Nanobody substitutions against a Streptomyces anti-anti-sigma regulatory factor

The target was this anti-anti-sigma regulatory factor sequence, possibly one domain of the protein: MNHHYRLTPHLVVVLEDVVDIGNVHEVQRWMCAVARTGEHRSVVADVRSPLLTSTALHMLFAFQGVVNDEGRSLSLLVRHPLALKVLRLTDLHAAFHLVPALPEPLGAAKVRGWG

The starting binder was a 126-residue nanobody (VHH): QVQLVESGGGLVQAGGSLRLSCAVSGRTYNIFAMGWFRQAPGKEREFVATILWFSGRPLYADSVKGRFTISRDTAKNMVFLQMNSLKIEDTALYYCAVMSGPDIDNQRSPSGYKYWGQGTQVTVSS

Predicted structure:
């Protein structure tokens, strides 16, 4: 289930579900709502789903635009090696700030729930 | 919205050069790629060149490869097309276009581009 939490100074948005045409609008609305409630200058999208669809990539790129327009940064953590390899082979990695891992927590607090 | 303004068109002799410019204004945070297309009278809009916004990797139509160079300035939200060794068949209305999402399979197709300029005329004479 998709969720979010703080990893000070970062807001972490976790995408566990495969994002496709059937849920993309709801997921995007939720991500934007979560980002609006915080003051974090750094947002990390932790992509845990095994499949990174074209629809998901469009959504993430649009979300990055919104975050950047507010003077904030988005980092993308892609957990599955095949998805990461496809991004690099297609040069899509250049469109995102990819990170290899979450930063070391300084006092992480997990905010419950999506929805 | 996003607005596109082309400039730099004109009349030039065959073998000459022109540099087209396109400025993007408005809500610009969704630029994935920028491209140039052209349309001669009575013909369909034809792909010329495109550039991935973040990487700077270009793609060219075979008919212009080696003669045209696309470049961009991400700080100014501008794209350029340097056209060298111009031929009469390069005569067309040249359009700037923005791809607003990672539609990689449609980089050479007008269907991959959401926002379009009004075009700038390039006329090559003998």
């Amino acid at each position: 289930m998709n969720h979010h939490y703080r990893l000070t100074p970062h807001l972490v948005v976790v995408l566990e579900d495969v994002v496709d045409i059937g849920n993309v609008h709801e997921v995007q609305r939720w991500m934007c709502a979560v980002a609006r409630t915080g003051e974090h200058r750094s947002v990390v999208a932790d992509v845990r789903s095994p499949l990174l669809t074209s629809t998901a990539l469009h959504m993430l790129f649009a979300f990055q635009g919104v975050v950047n327009d507010e003077g904030r940064s988005l980092s993308l953590l892609v957990r599955h090696p095949l998805a990461l390899k496809v991004l690099r082979l297609t040069d899509l990695h250049a469109a995102f700030h990819l990170v290899p891992a979450l930063p070391e927590p300084l006092g992480a607090a997990k905010v419950r729930g999506w929805g | 919205q996003v607005q596109l303004v082309e400039s730099g068109g004109g009349l030039v002799q065959a073998g000459g050069s022109l540099r087209l410019s396109c400025a993007v204004s408005g809500r610009t945070y969704n630029i994935f790629a920028m491209g140039w297309f052209r349309q001669a009278p009575g013909k369909e809009r034809e792909f010329v060149a495109t550039i991935l916004w973040f990487s700077g990797r270009p793609l060219y139509a075979d008919s212009v490869k080696g003669r045209f160079t696309i470049s961009r300035d991400t700080a100014k939200n501008m794209v350029f097309l340097q056209m060298n060794s111009l031929k009469i068949e390069d005569t067309a209305l040249y359009y700037c276009a923005v791809m607003s999402g990672p539609d990689i399979d449609n980089q050479r197709s007008p269907s991959g581009y959401k926002y379009w300029g009004q075009g700038t005329q390039v006329t090559v004479s003998s």

The target site comprised the helical residues Ser54, Leu57, His58, Phe61, Leu89, Thr90, Leu92, Ala94 and Ala95, plus Asp91 in a loop. Numbering runs sequentially along each chain, not by an antibody scheme, and all substitutions were in the nanobody. Every structure was modeled and every binding outcome predicted from those models, with nothing measured. Each variant was built on and compared with the reference, meaning the best design up to that point. The first reference was the starting nanobody, which could not be placed on the target with confidence.

Phe32→Ile/Gly101→Phe reduced predicted binding. The pair removed an aromatic ring from CDR1 and put one in place of a flexible CDR3 glycine. Neither design had a reliable pose, so no contact could explain the drop, and the start remained the reference.

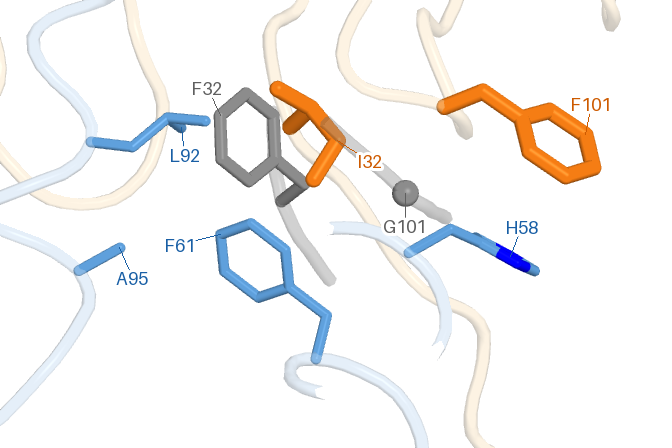
Phe32→Ile/Gly101→Phe with target His58, Phe61, Leu92 and Ala95; in close-ups, old side chains are gray, new ones orange and target residues blue. The close-ups each come from a single predicted structure, whose polar contacts are dashed; the text follows the consensus of the predictions, so the two can differ.

With Ser100→Thr in CDR3, computed binding went down. Threonine kept the hydroxyl and added a methyl group, but the placement was still too uncertain to say why that mattered. The substitution was dropped.

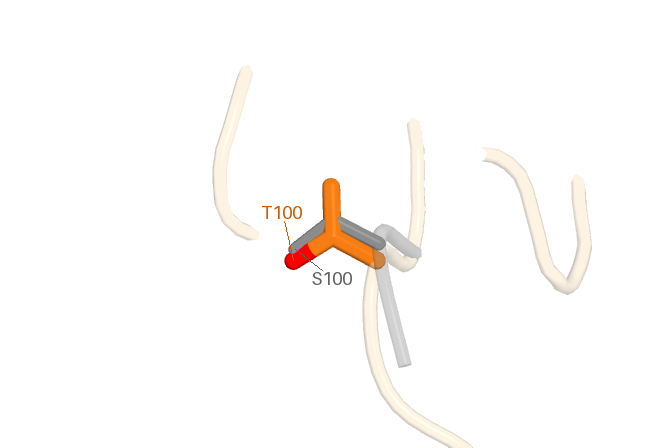
Ser100→Thr, with the old binder laid onto the new pose and no target residue near enough to draw.

Leu52→Arg in CDR2 improved predicted binding greatly. A credible pose appeared, in which the arginine formed a salt bridge with target Asp91 and hydrogen bonds to the backbone of Thr90 and Asp91. Leucine could offer neither interaction, whereas a guanidinium group carries a positive charge and several donors, so it probably anchored the nanobody at this loop. This variant became the reference.

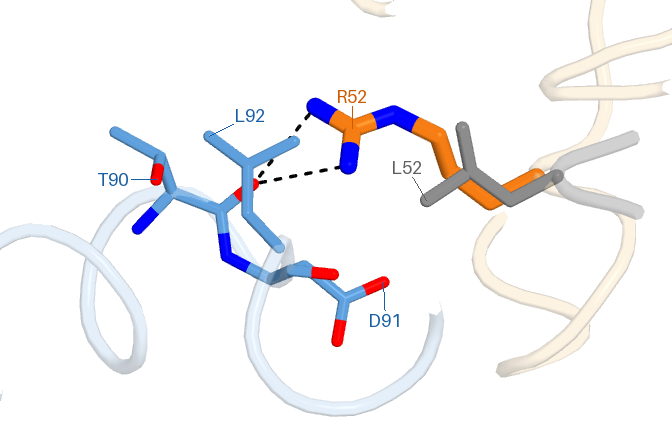
Leu52→Arg with target Thr90, Asp91 and Leu92.

Arg57→Lys/Gly101→Ser left predicted binding essentially unchanged. In CDR2, lysine lay against target Asp91 as arginine had, keeping the positive charge, while serine, like glycine, only grazed target His58 and Phe61. The binder's Pro102 gained a backbone hydrogen bond to target His58, and CDR1 traded contacts with target Asn68 and Asp69 for one with Gly65. Neither substitution was kept.

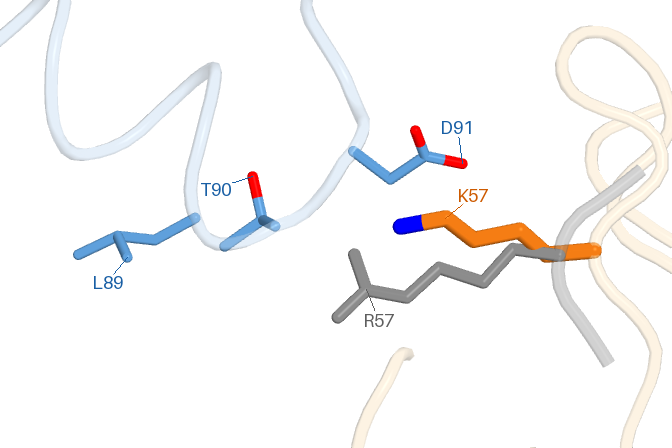
Arg57→Lys with target Leu89, Thr90 and Asp91.

For Tyr29→Leu/Ile104→Leu, the predicted effect was positive. In CDR3, Ile104 had rested on target Thr90, and leucine reached Leu92 as well. In CDR1, Tyr29 had contacted target Asn68, while leucine just brushed Asp69. The binder's Arg27 lost its salt bridge to that aspartate, but its Asn30 picked up packing and a hydrogen bond with target Phe61. Better coverage of the nonpolar surface may have outweighed the loss, though the two substitutions could not be separated. Both went into the new reference.

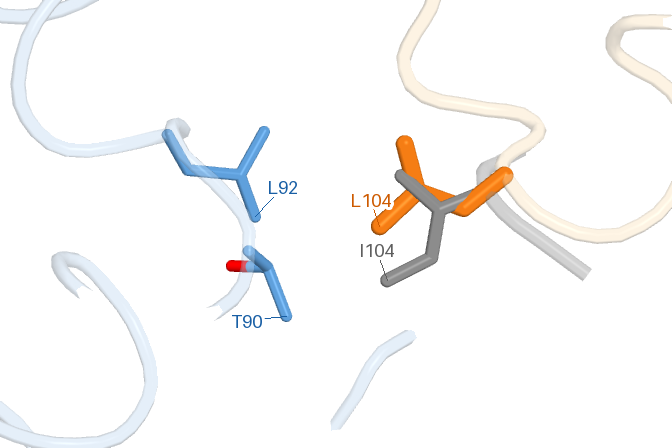
Ile104→Leu with target Thr90 and Leu92.

Leu29→Phe/Asn30→Gly sent computed binding down sharply, and the pose became unreliable. Leu29 had made little contact, but Asn30 had sat against target Phe61 and hydrogen-bonded to its backbone. Glycine had no side chain for either job, a plausible cause, although the added bulk at 29 could also have contributed. The pair was discarded.

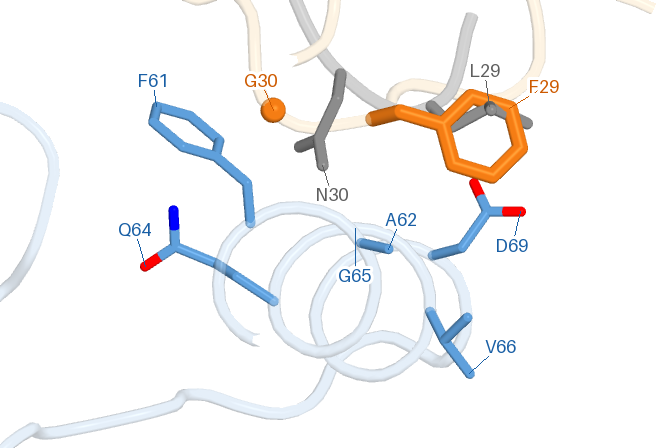
Leu29→Phe/Asn30→Gly with target Phe61, Ala62, Gln64, Gly65, Val66 and Asp69.

Phe54→Ile/Ser55→Arg/Ser100→Gly greatly reduced predicted binding, leaving no dependable pose. The binder's Phe54 had covered target Phe61, Ala94 and Ala95, Ser55 had hydrogen-bonded to target Asp91, and Ser100 had only skimmed Phe61. Losing the broad CDR2 ring may have cost the most, but three simultaneous changes could not show that. The reference stayed as it was.

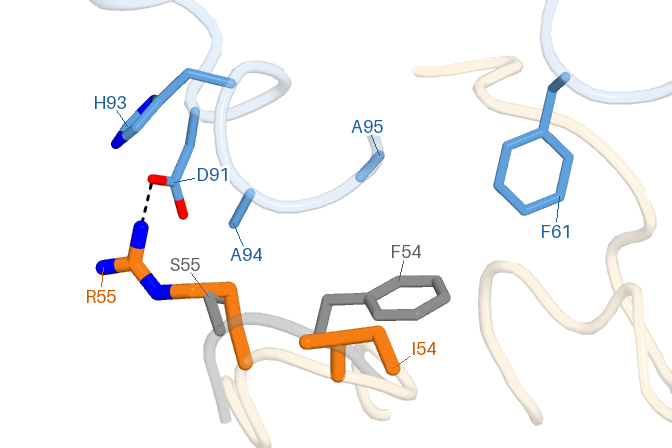
Phe54→Ile/Ser55→Arg with target Phe61, Asp91, His93, Ala94 and Ala95.

The predicted effect of Ile31→Lys/Phe32→Leu was strongly negative. Phe32 had packed against target Phe61, Leu92 and Ala95, whereas leucine met Asp91 and Leu92 in a shifted pose. Position 31 went from a faint contact with target Phe61 to an equally faint one with Ala94. The binder's Asn30 and Phe54 also let go of Phe61, which suggested that uncovering this aromatic side chain was costly. The variant was set aside.

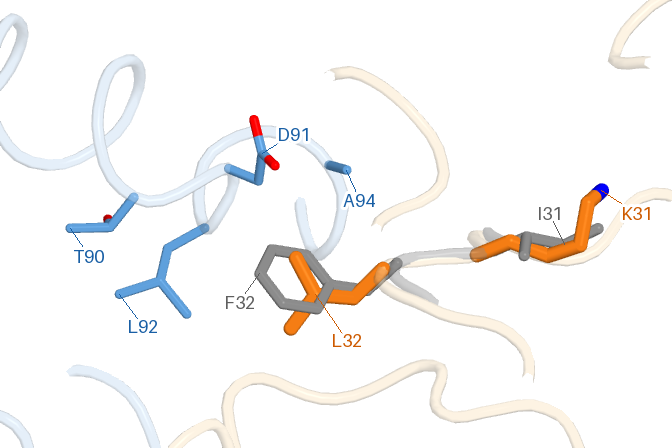
Ile31→Lys/Phe32→Leu with target Thr90, Asp91, Leu92 and Ala94, the old binder laid onto the new pose.

Asn30→Leu/Ser55→Val/Pro102→Tyr lowered computed binding by a large margin, and the nanobody could no longer be placed reliably. The aliphatic replacements could not make the side-chain hydrogen bonds of Asn30 to the target's Phe61 backbone or Ser55 to its Asp91. Tyrosine may also have been too large where proline had nestled against target Leu57, His58 and Phe61. None was retained.

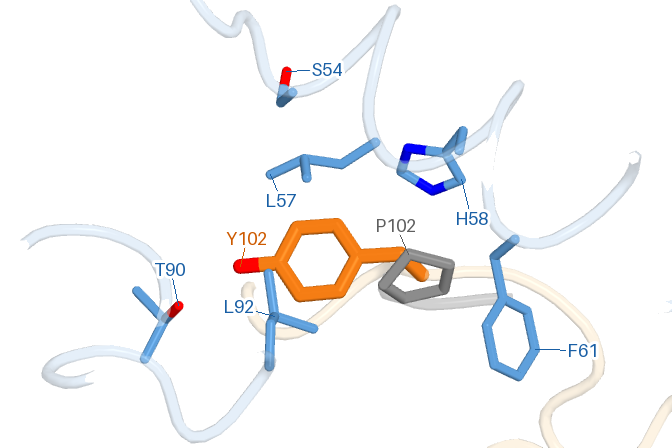
Pro102→Tyr with target Ser54, Leu57, His58, Phe61, Thr90 and Leu92, the variant laid onto the earlier design's pose.

With Asn30→Gln/Pro102→Leu/Asp103→Asn, predicted binding was much reduced. Glutamine preserved both of asparagine's interactions with target Phe61. Leu102 kept target Leu57 and His58, exchanged Phe61 for Leu92, and made a backbone hydrogen bond to His58. Position 103 lost its charge and its light touch on His58, and the binder's Phe32 left target Ala95. These modest changes did not account for so large a drop. The reference held.

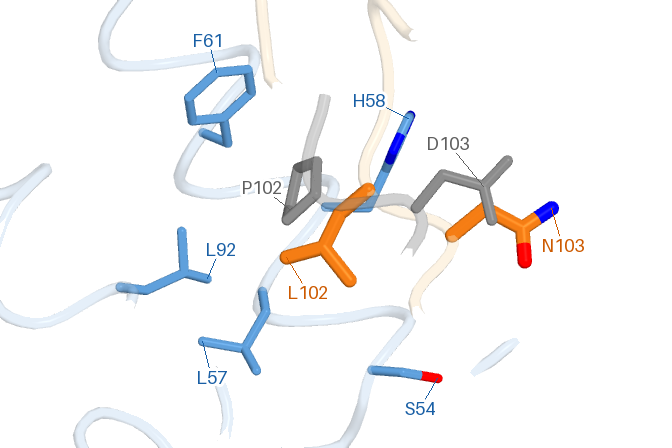
Pro102→Leu/Asp103→Asn with target Ser54, Leu57, His58, Phe61 and Leu92.

Asn30→Phe/Ser100→Thr/Pro102→Ile raised computed binding. The pose shifted, and Phe30 gave up asparagine's hydrogen bond to pack against target His58, Phe61 and Leu92. Ile102 left Phe61 but spanned target Ser54, Leu57, His58, Thr90 and Leu92, and Thr100 hydrogen-bonded through its backbone to His58. The binder's Phe32 moved from target Phe61 and Ala95 toward Thr90, while Arg52 gained a hydrogen bond to the target's Leu89 backbone.

Fuller nonpolar packing was a likely explanation, but the credit belonged to the trio, which became the reference. Ser100→Thr had lowered predicted binding on its own in the starting design, so it was either helped by the new setting or carried by its partners.

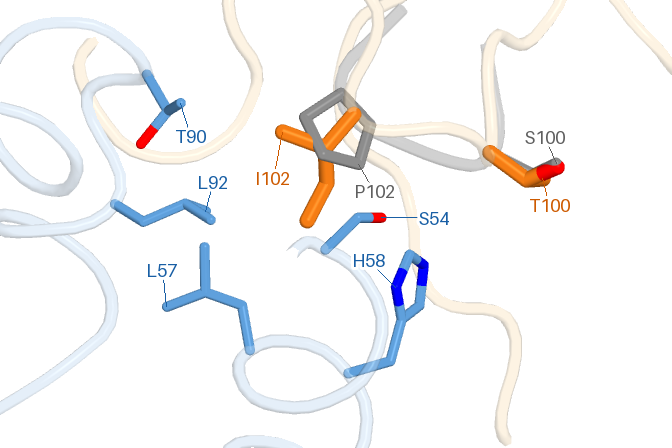
Ser100→Thr/Pro102→Ile with target Ser54, Leu57, His58, Thr90 and Leu92, the old binder laid onto the new pose.

Phe30→Ile/Ser55→Glu had a large negative predicted effect, and confidence in the pose was lost. Isoleucine removed the ring that had lain across target His58, Phe61 and Leu92. Glutamate put a negative charge where serine had hydrogen-bonded to target Asp91, inviting repulsion. Either could have been responsible, and both were dropped.

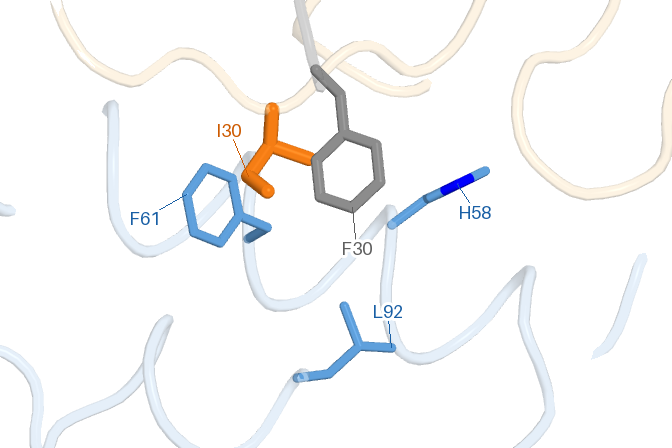
Phe30→Ile with target His58, Phe61 and Leu92.

After Ser55→Met, predicted binding stayed about level. Methionine lost the hydrogen bond to target Asp91 but lay along Asp91, His93 and Ala94, with some reshuffling of neighboring contacts. The extra packing apparently compensated, so the serine hydroxyl was not essential in this design. With no clear gain, the reference kept serine.

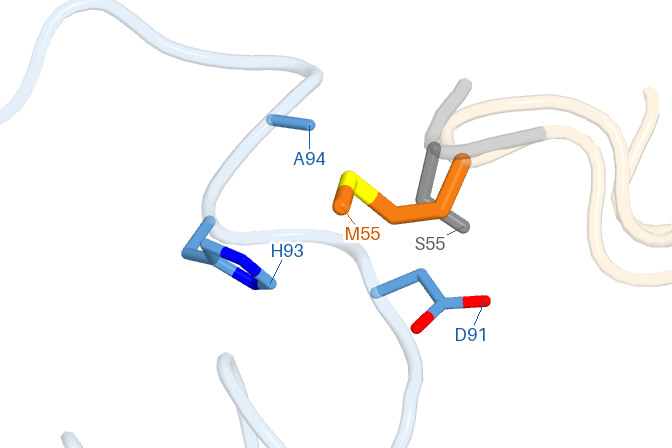
Ser55→Met with target Asp91, His93 and Ala94.

Computed binding under Phe32→Tyr/Phe54→Met fell steeply, and no trustworthy pose remained. Phe32 had contacted target Thr90 and Leu92, and Phe54 had covered target Phe61, Leu92, Ala94 and Ala95. The tyrosine hydroxyl may have lacked room or a partner, or flexible methionine may have been a poor stand-in for a flat ring. Both phenylalanines stayed.

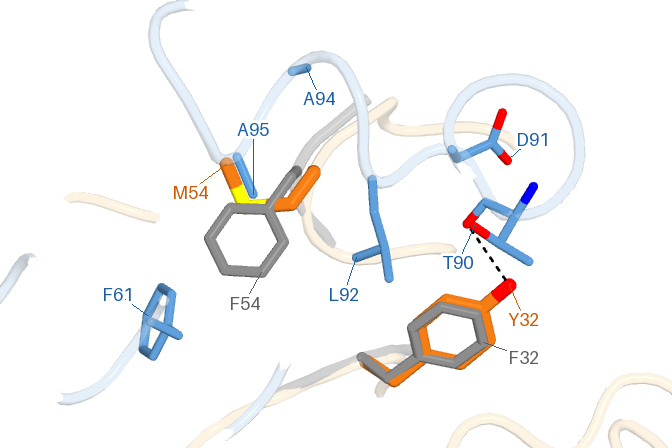
Phe32→Tyr/Phe54→Met with target Phe61, Thr90, Asp91, Leu92, Ala94 and Ala95.

Phe30→Asn/Arg52→Thr/Ile102→Pro reduced predicted binding severely. In a shifted pose, Asn30 returned to its contacts with target Phe61 alone, and Pro102 met target His58, Phe61 and Leu92 without reaching Ser54, Leu57 or Thr90. Thr52 hydrogen-bonded to target Asp91 but lacked arginine's salt bridge and its bonds to the Leu89 and Thr90 backbone. The variant removed three residues introduced in earlier gains, probably weakening both packing and the polar anchor, and was not kept.

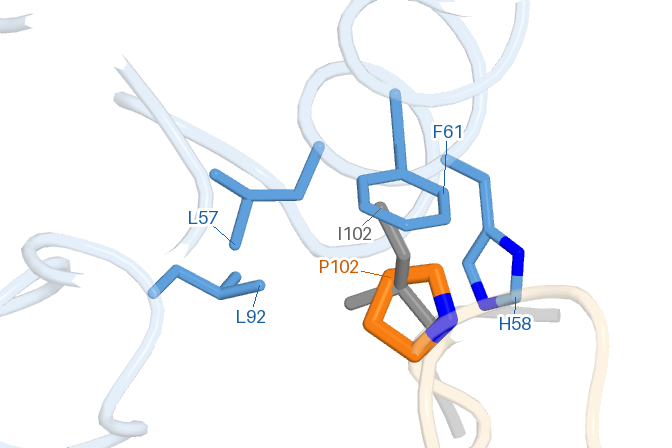
Ile102→Pro with target Leu57, His58, Phe61 and Leu92, the old binder laid onto the new pose.

For Asp105→Asn in CDR3, the predicted effect was negative. Neither residue touched the target consistently, and the only contact lost was between the binder's Phe32 and target Leu92. The aspartate might have supported the loop's shape, but the contacts offered little explanation. It remained in the reference.

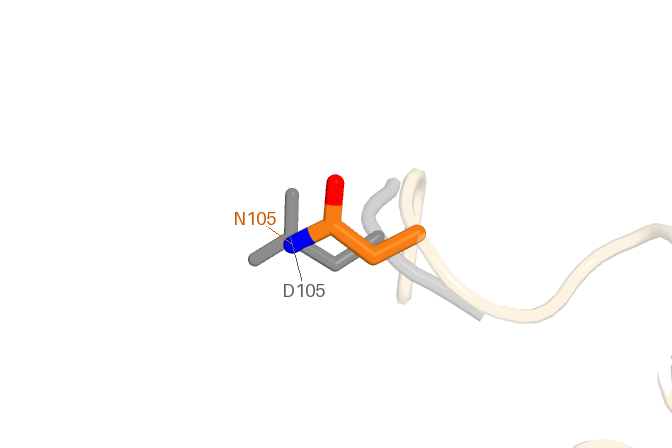
Asp105→Asn, with no target residue near enough to draw.

Ile102→Tyr cut predicted binding drastically and left the placement uncertain. As a lone substitution, it tied the loss to this position. Isoleucine had fitted among target Ser54, Leu57, His58, Thr90 and Leu92, and a long, rigid ring with a polar tip probably could not. That agreed with the earlier variant containing Tyr102, and isoleucine was retained.

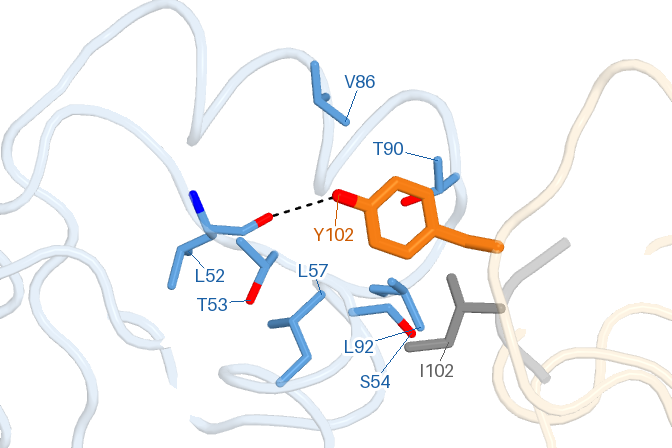
Ile102→Tyr with target Leu52, Thr53, Ser54, Leu57, Val86, Thr90 and Leu92.

With Phe30→Ser/Arg57→Ser, computed binding went far down. Ser30 touched target Phe61 but not His58 or Leu92, and Ser57 made a hydrogen bond to target Asp91 where arginine had formed a salt bridge. As the pose shifted, the binder's Phe32 and Ile102 moved onto Phe61, and Arg52 lost its bond to the target's Leu89 backbone. The small side chains seemingly gave up too much surface and charge, and the reference stood.

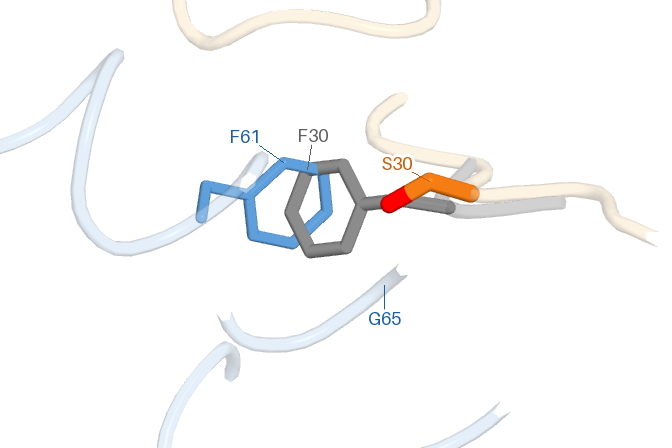
Phe30→Ser with target Phe61 and Gly65, the old binder laid onto the new pose.

The best design overall carried Tyr29→Leu/Asn30→Phe/Leu52→Arg/Ser100→Thr/Pro102→Ile/Ile104→Leu. Its predicted binding was far better than the start's, with moderate confidence in the modeled interface.

Its sequence was: QVQLVESGGGLVQAGGSLRLSCAVSGRTLFIFAMGWFRQAPGKEREFVATIRWFSGRPLYADSVKGRFTISRDTAKNMVFLQMNSLKIEDTALYYCAVMTGIDLDNQRSPSGYKYWGQGTQVTVSS

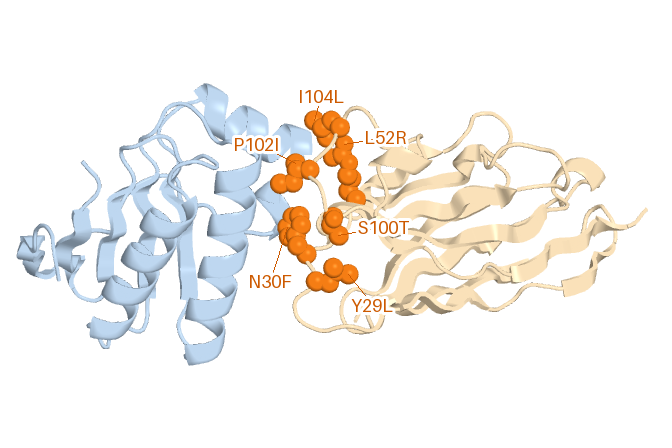
The whole final complex, target pale blue and binder pale orange, with side chains that differ from the start as orange spheres.

The predictions favored a polar anchor beside a broad nonpolar contact. Arginine at binder position 52 had the clearest support, pairing with target Asp91 and bonding to the nearby backbone. Arg57 added a second salt bridge, although lysine was tolerated in an earlier design, and position 55 accepted serine or methionine. Phenylalanines at binder positions 30, 32 and 54 together covered target His58, Phe61, Thr90, Leu92, Ala94 and Ala95, though none was tested alone. In CDR3, the models favored a compact aliphatic side chain, isoleucine, at 102, with Leu104 against target Leu89 and Thr90 and the Thr100 backbone bonded to His58.

The predictions argued directly against tyrosine at 102 and against replacing Asp105 with asparagine. Less certainly, since the evidence came from combined substitutions, they also disfavored replacing any of the three phenylalanines, removing positive charge near target Asp91, or placing an acidic side chain next to it.